# Nanobody replacements against a PilZ domain-containing protein

The target was a PilZ domain-containing protein from Myxococcota.

Target sequence: MADNRRTSTRHEVDIAARIKVGAEPEDCRIGNLSMGGAFMMMRRLPMGERVTVYFRLPTHDSEIEAVGTIRWSTDQGVGVQFDGLRARETWALGKYLESLPSAP

Starting nanobody, numbered sequentially: QVQLQESGGGLVQAGGSLRLSCAASGTLSGLIYMGWYRQAPGKEREFVATIDSDGSIQYADSVKGRFTISRDNAKNTVYLQMNSLKPEDTAVYYCAVLLFGRGLIEYWGQGTQVTVSS

The two are predicted to dock like this:
């Protein structure tokens, strides 16, 4: 059975973030978050571009620095697939997402 | 539930053409974004082409001029016309759909193998 048919669990959020594509990080908001990625409410970015996303979870003091790749670039914003998460960042993200109310 | 069904893959000689199709079953609502991605053995999945809800199209540099993405909104189907195929195009091709409405939902197909022989 192919695992690529699974949908990722995503949570609607509103988290201040920065995204670095080149030299200067750019302010934006995360509107949707999962263990595997984030949807950034912002202008289009080049598809396939490697980026770094910086954000603070409401439940943790330290800033998460997530390396990822632009997977979607739309008029609604950009979808980032994380691929360089460290164990500590993975743990912090998991704890935060677990703390969110379950969808009925 | 939405399911994506890819078809049209196969074996073709370099310089040949294939047309991939991906039909979405079930209810699609909101803003609908569709795309094609590919993954060669031992490599990371990479972007090939996307088509936005408004019809805007993006291509990976490696396929520009050779591949054409299109969609049929009445059938909820996205196509990838692949011309001038090269051995480096060999990969499993995945269809993806992003729905943006009361939330964000992402669907992936099972993939279809494209093999280009020299």
């Amino acid at each position: 059975m192919a695992d690529n048919r699974r949908t990722s669990t995503r949570h609607e959020v509103d988290i201040a973030a920065r995204i670095k594509v080149g030299a200067e990080p750019e302010d934006c908001r995360i509107g949707n978050l999962s263990m595997g990625g984030a949807f950034m409410m912002m202008r289009r970015l080049p598809m396939g571009e490697r980026v770094t996303v910086y954000f603070r979870l409401p439940t943790h003091d330290s800033e998460i620095e997530a390396v990822g790749t632009i997977r979607w670039s739309t008029d609604q914003g950009v979808g980032v697939q994380f691929d360089g998460l460290r164990a500590r960042e993975t743990w912090a993200l998991g704890k935060y997402l677990e703390s969110l109310p379950s969808a009925p | 539930q939405v399911q994506l069904q890819e078809s049209g893959g196969g074996l073709v000689q370099a310089g040949g053409s294939l047309r991939l199709s991906c039909a979405a079953s079930g209810t699609l609502s909101g803003l609908i974004y569709m795309g094609w991605y590919r993954q060669a053995p031992g490599k990371e999945r990479e972007f090939v082409a996307t088509i936005d809800s408004d019809g805007s199209i993006q291509y990976a540099d490696s396929v520009k001029g050779r591949f054409t993405i299109s969609r049929d909104n009445a059938k909820n189907t996205v196509y990838l016309q692949m011309n001038s195929l090269k051995p480096e195009d060999t990969a499993v091709y995945y269809c993806a759909v992003l729905l943006f409405g009361r939330g964000l939902i992402e669907y992936w197909g099972q993939g279809t193998q494209v093999t280009v022989s020299s």

Nothing was measured in a lab; every structure and every outcome was a computer prediction.

## Around target W72 and F39

Step 1 applied Y33→L/G35→L/E106→D to the starting nanobody. Binder Y33 lay against target W72 and T74 and hydrogen-bonded to target D75, while binder G35 grazed the same tryptophan. In the binder's CDR3 loop, E106 formed salt bridges with target R10 and R71 and a hydrogen bond with target W72. Predicted binding was greatly reduced, and the start remained the running best. The variant could not be placed reliably on the target. Aspartate keeps the charge of glutamate but may be too short for those partners, although either leucine could also have been responsible.

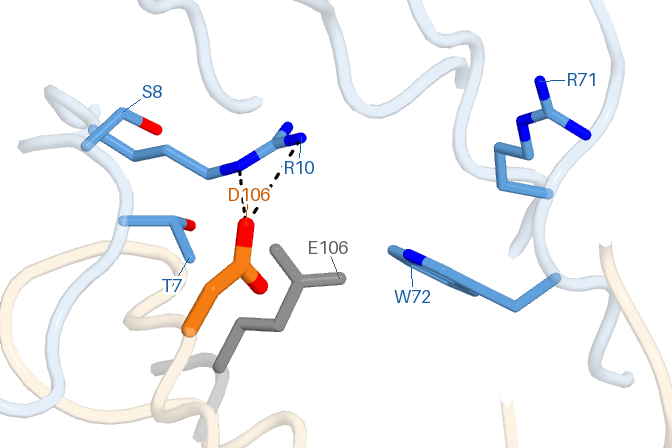
E106→D near target R10, R71 and W72, with the old side chain gray, the new one orange and target residues blue. Dashes in these pictures mark polar contacts in a single prediction; the text follows the consensus of the predictions, so the two can differ.

Step 2 was Q58→F/F100→L/L104→Q. Binder Q58 hydrogen-bonded to the backbone of target S73, and binder F100 rested on target F39 and Q76. Binder L104 sat against target R10, N32 and F39, its backbone hydrogen-bonded to target E12. The set was expected to hurt binding and was dropped. Binder F58 traded its hydrogen bond for contact with target R44, and binder L100 kept the same partners. Binder Q104 gained a hydrogen bond to target R10 but lost the backbone one. A polar amide may suit target F39 less well than leucine does.

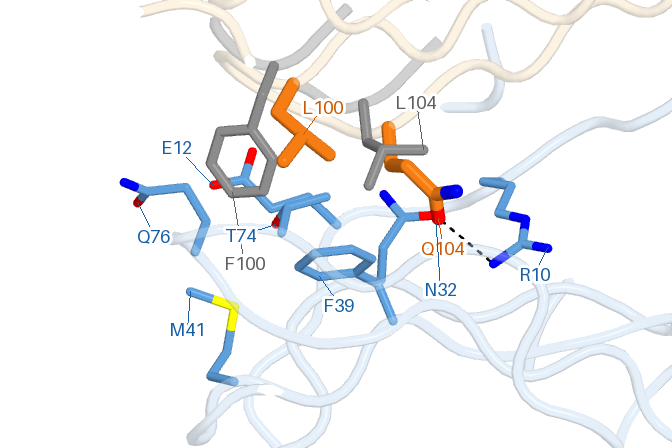
L104→Q and F100→L among target R10, E12, N32, F39 and Q76.

Step 3 combined G35→Y/S53→I/L104→H. Binder G35 only brushed target W72, binder S53 had no lasting contact, and binder L104 covered target R10, N32 and F39. These replacements were predicted to diminish binding sharply. No dependable complex emerged. Glycine has no side chain, so a tyrosine in its place may have crowded the space beside target W72.

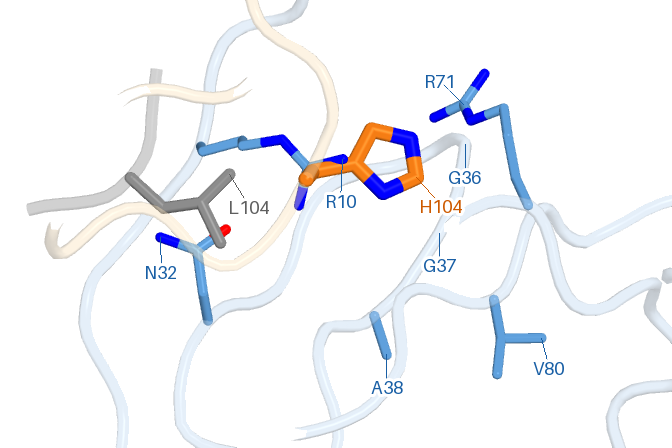
L104→H overlaid on the earlier design's pose, near target R10, N32 and R71.

Step 4, G35→Y/F100→W, changed the binder's glycine beside target W72 and its phenylalanine on target F39 and Q76. Predicted binding fell far below that of the running best, and the binder's position became uncertain. Both replacements added bulk. Since every variant that enlarged binder G35 fared badly, crowding there was a reasonable suspicion, though it was never tested alone.

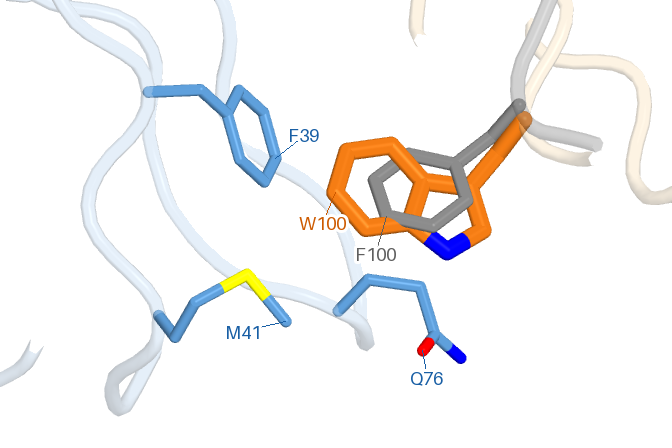
F100→W beside target F39, M41 and Q76.

## The binder's CDR2 and CDR3 loops

In step 5, D52→N/F100→E, binder D52 began with a salt bridge to target R44, though it also lay near the like-charged target D75. Binder F100 leaned on target F39 and Q76. The pair was expected to hurt binding badly, and no trustworthy arrangement was found. Asparagine cannot keep a salt bridge, and glutamate puts a charge against an aromatic ring, so either could have contributed.

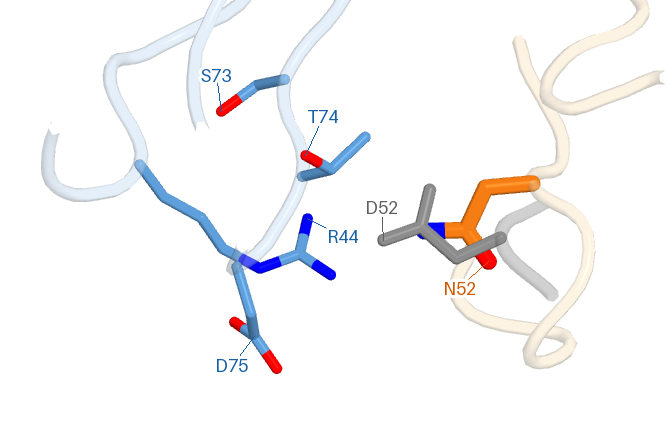
D52→N with target R44, S73, T74 and D75.

Step 6 tried Q58→Y/F100→E, replacing the binder's hydrogen-bond partner for the target S73 backbone and its ring on target F39 and Q76. Predicted binding was again much reduced, with no reliable contacts to inspect. The glutamate shared with step 5 was a likely cause, since stripping water from a carboxylate is costly without a positive partner.

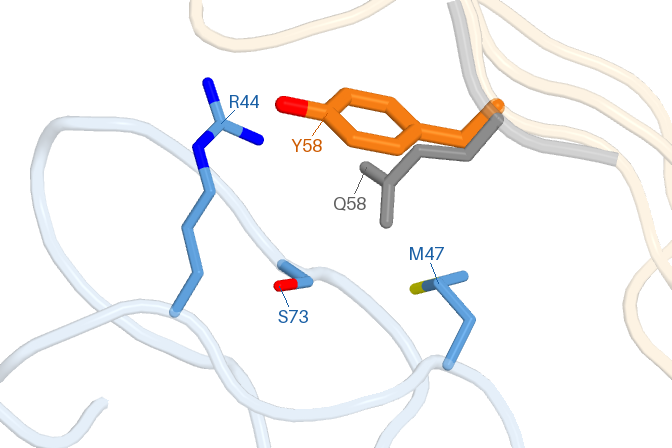
Q58→Y overlaid on the earlier design's pose, near target R44, M47 and S73.

Step 7 was S29→D/G101→I/L104→I. Binder S29 and G101 made no steady contact, whereas binder L104 met target R10, N32 and F39 and bonded through its backbone to target E12. The combination was predicted to diminish binding. Binder D29 and I101 still had no steady partners, and binder I104 retained only target N32 and F39. Isoleucine is about as hydrophobic as leucine but branches nearer the backbone, so shape may matter here.

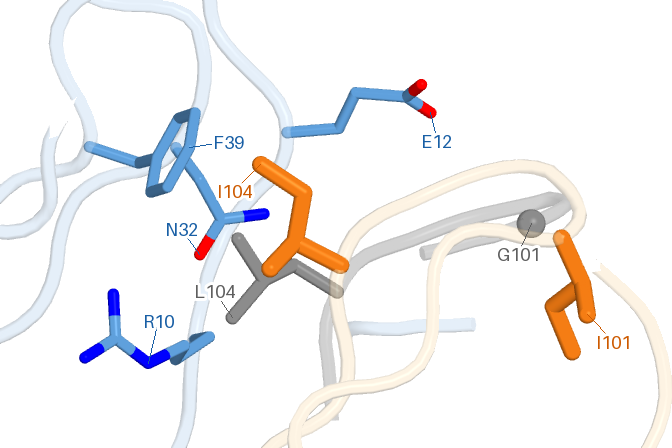
L104→I and G101→I with target R10, E12, N32 and F39.

Step 8, D52→T/L104→E, replaced the binder aspartate paired with target R44 and the binder leucine against target R10, N32 and F39. A large loss of predicted binding followed, and the complex could not be modelled with confidence. Glutamate near target R10 might seem attractive, but any charge pairing apparently did not repay the loss of a salt bridge and a nonpolar contact.

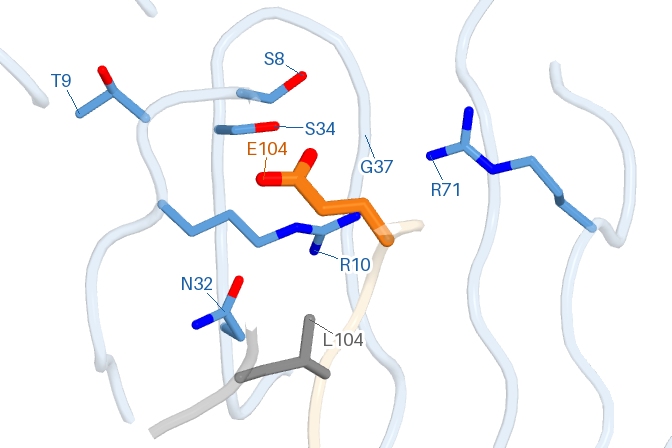
L104→E overlaid on the earlier design's pose, near target R10, N32, S34 and R71.

Step 9 introduced F100→E/G101→I. Of the two original binder residues, only F100 had steady partners, target F39 and Q76. This pair was expected to hurt binding severely, leaving the start as the running best. No convincing binding geometry appeared. Glutamate at binder position 100 had now fared badly with three different companions, strengthening the inference that an acid was unsuitable there.

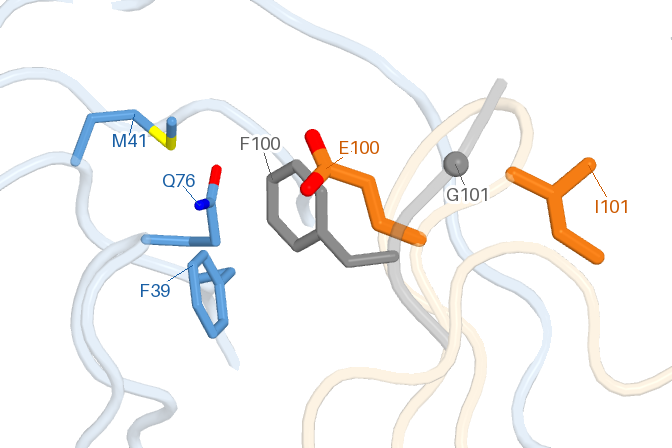
F100→E and G101→I overlaid on the earlier design's pose, near target F39, M41 and Q76.

Step 10 made F100→Y/G103→K. Binder F100 rested on target F39 and Q76, and binder G103 skimmed target E12. Predicted binding was improved, and both replacements entered the running best. Binder Y100 kept the ring's partners, binder K103 still only skimmed target E12, and binder L104 lost its backbone hydrogen bond to that residue. The contacts did not explain the gain. Lysine's attraction to the nearby acid, or tyrosine's polar edge beside target Q76, may have helped.

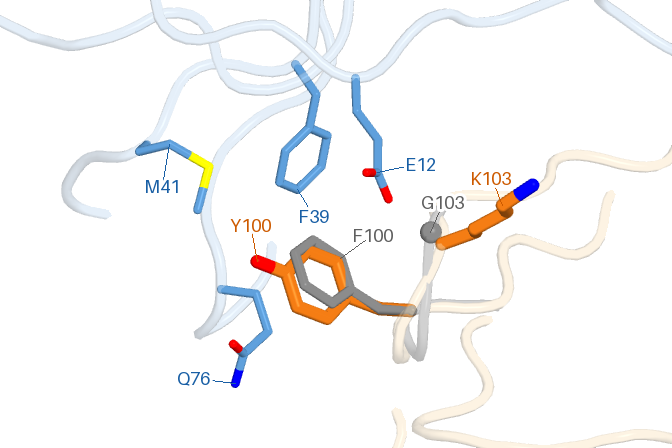
F100→Y and G103→K with target E12, F39, M41 and Q76.

## The base and tip of CDR3

Step 11 applied D54→W/Q58→S/A96→M to the new running best. There, binder D54 had no steady contact, binder Q58 lightly touched target R44, M47 and S73, and binder A96 sat against target W72. The replacements were predicted to diminish binding greatly and gave no credible complex. Methionine may have been too long for a space that alanine fitted, although its effect could not be separated from the other two.

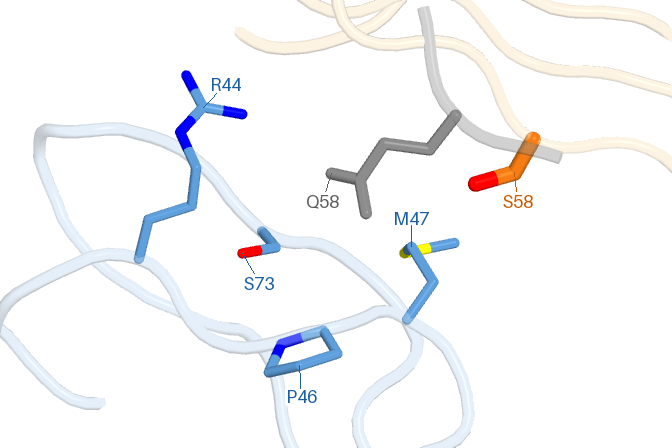
Q58→S beside target R44, P46, M47 and S73.

Step 12 was A96→F/E106→T. Binder A96 contacted target W72, while binder E106 hydrogen-bonded to target S8 and W72 and formed salt bridges with target R10 and R71. Predicted binding dropped steeply, and the new contacts could not be determined. Phenylalanine probably crowded the tryptophan, and threonine has neither the charge nor the reach to replace glutamate between the arginines.

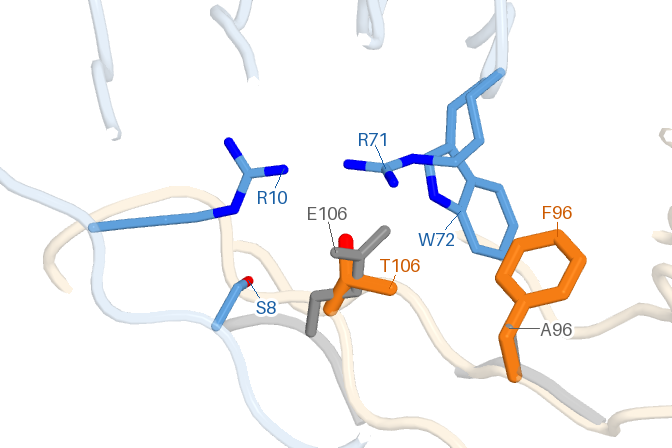
E106→T and A96→F overlaid on the earlier design's pose, near target S8, R10, R71 and W72.

Step 13, R102→H/Y107→F, involved two glancing contacts: binder R102 with target E12, and binder Y107 with target T7. The pair was expected to hurt binding a great deal. No reliable placement resulted, and the slight original contacts did not account for so large an effect. These residues might support the shape of the loop.

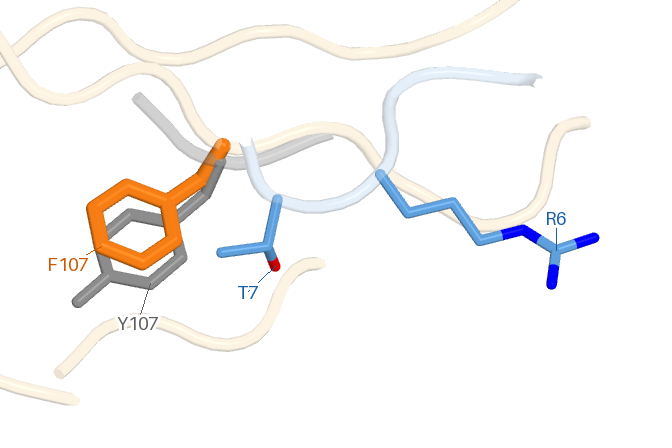
Y107→F overlaid on the earlier design's pose, near target R6 and T7.

Step 14 combined Y100→F/R102→G/L104→A. Binder Y100 lay on target F39 and Q76, binder R102 grazed target E12, and binder L104 met target N32 and F39. Predicted binding was strongly reduced, with no well-defined complex. Phenylalanine had made the same contacts as tyrosine in the starting design, so the likelier causes were a loop loosened by glycine or a gap left by alanine.

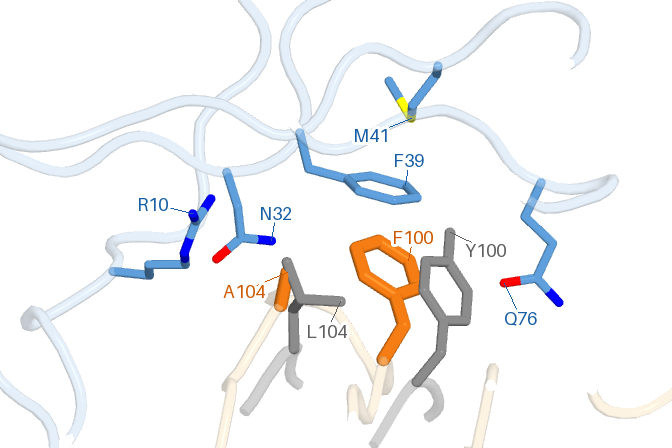
L104→A and Y100→F among target R10, N32, F39 and Q76.

In step 15, Q58→F/K103→N/E106→Y, binder Q58 and K103 began with only faint contacts. Binder E106 held target R10 and R71 by salt bridges and target S8 and W72 by hydrogen bonds. The set was predicted to diminish binding heavily, and its arrangement on the target was unresolved. As in steps 1 and 12, disruption of the glutamate's network was a plausible reason.

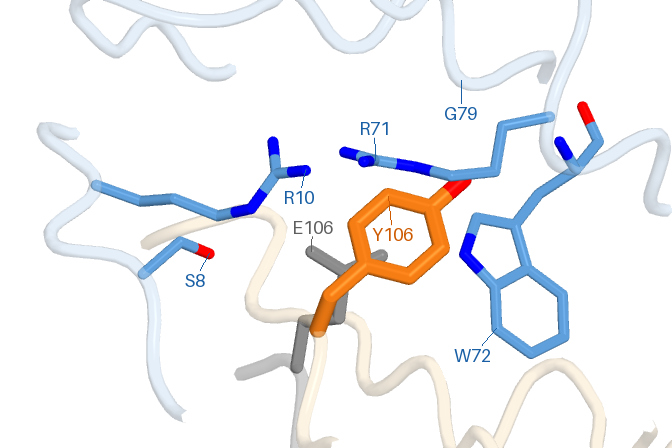
E106→Y overlaid on the earlier design's pose, near target S8, R10, R71 and W72.

Step 16, A96→T/L104→D, changed the binder alanine on target W72 and the binder leucine on target N32 and F39. Binding was predicted to be far weaker, so the design from step 10 remained the running best. The variant found no dependable position. Both replacements brought polar groups to contacts with aromatic rings, which probably favored the nonpolar originals.

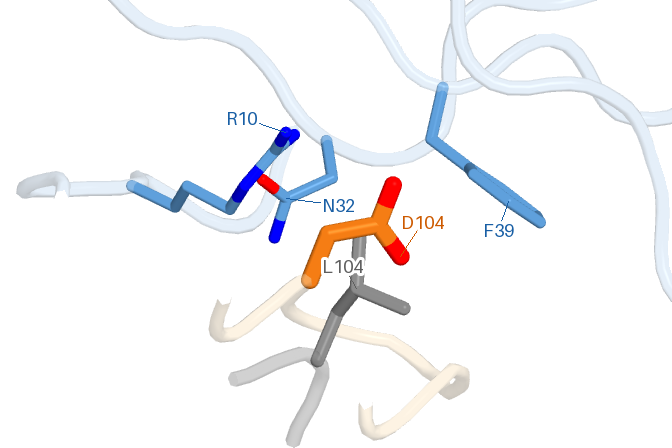
L104→D overlaid on the earlier design's pose, near target R10, N32 and F39.

## The rim and the aromatic patch

Step 17 was L31→K/S56→I/Y100→I. Binder L31, in CDR1, touched target Q76, binder S56 had no steady partner, and binder Y100 rested on target F39 and Q76. The replacements were predicted to boost binding, and all three were carried forward. Binder K31 kept target Q76 and added a salt bridge to target D75. Binder I56 brushed target R44, and binder I100 kept both of tyrosine's partners. Elsewhere, binder L104 regained its backbone hydrogen bond to target E12, while binder D52 again lay near target D75. The lysine may have helped by pairing with a target acid that otherwise faced binder acids, but no variant isolated it.

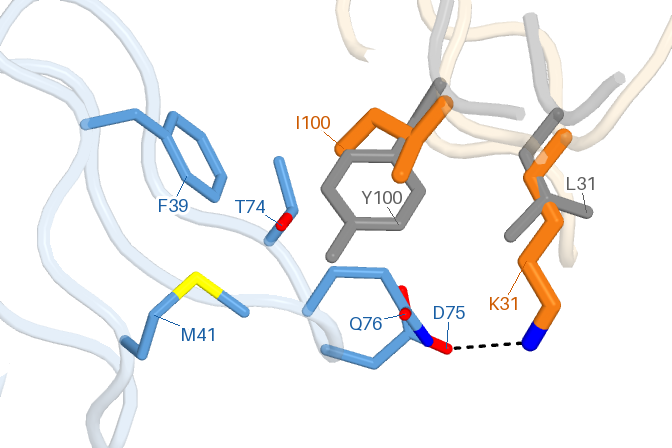
Y100→I and L31→K with target F39, T74, D75 and Q76.

Step 18 applied L98→Y/Y107→E to that design. Binder L98 lay against target W72, and binder Y107 just reached target R5. The pair was expected to hurt binding greatly and was not kept. Binder Y98 touched both target W72 and F39, while binder E107 had no steady partner. Binder K31 lost contact with target Q76, binder L104 lost its bond to target E12, and binder D52 was no longer close to target D75. The larger ring may have shifted the interface, or losing binder Y107, as in step 13, may have unsettled CDR3.

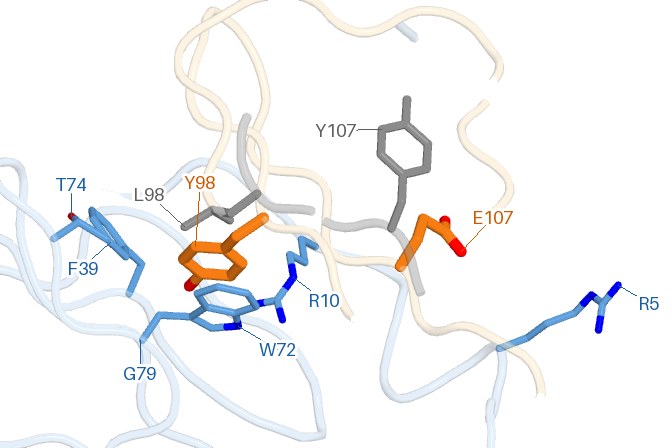
L98→Y and Y107→E among target R5, R10, F39 and W72.

## The whole interface

The overall best design came from step 17 and differed from the start by L31→K/S56→I/F100→I/G103→K. Its predicted binding was much improved over the start, and its interface was modelled with moderate confidence. In that complex, binder K103 lay against target E12 and P104 and hydrogen-bonded to the latter's backbone.

Final sequence: QVQLQESGGGLVQAGGSLRLSCAASGTLSGKIYMGWYRQAPGKEREFVATIDSDGIIQYADSVKGRFTISRDNAKNTVYLQMNSLKPEDTAVYYCAVLLIGRKLIEYWGQGTQVTVSS

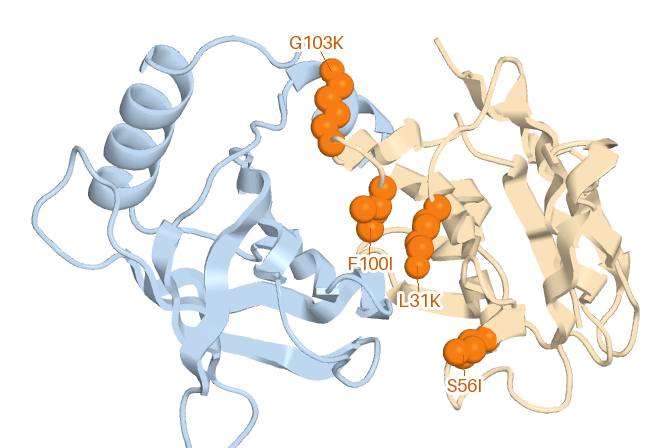
The final complex, with the target pale blue, the binder pale orange and side chains that differ from the start as orange spheres.

Because replacements always came in groups, preferences at single positions remained inferences. The predictions favored a close fit around target W72, supplied by binder Y33, T50, A96 and L98, with glycine retained at binder position 35. They favored glutamate at binder position 106 to bridge target R10 and R71, with the binder's framework residues Y37 and W108 also meeting target R71. Against target F39, they favored leucine at binder position 104 and an uncharged, largely hydrophobic side chain at 100, where a ring was not required.

At the rim, the predictions favored lysines at binder positions 31 and 103, facing target D75 and E12, and aspartate at binder position 52, facing target R44. Within the binder, they argued against extra bulk at 35, 96 or 98, acids at 100 or 104, and any of the replacements tried for E106. They also cautioned against treating binder R102 and Y107 as free to change merely because their contacts were light.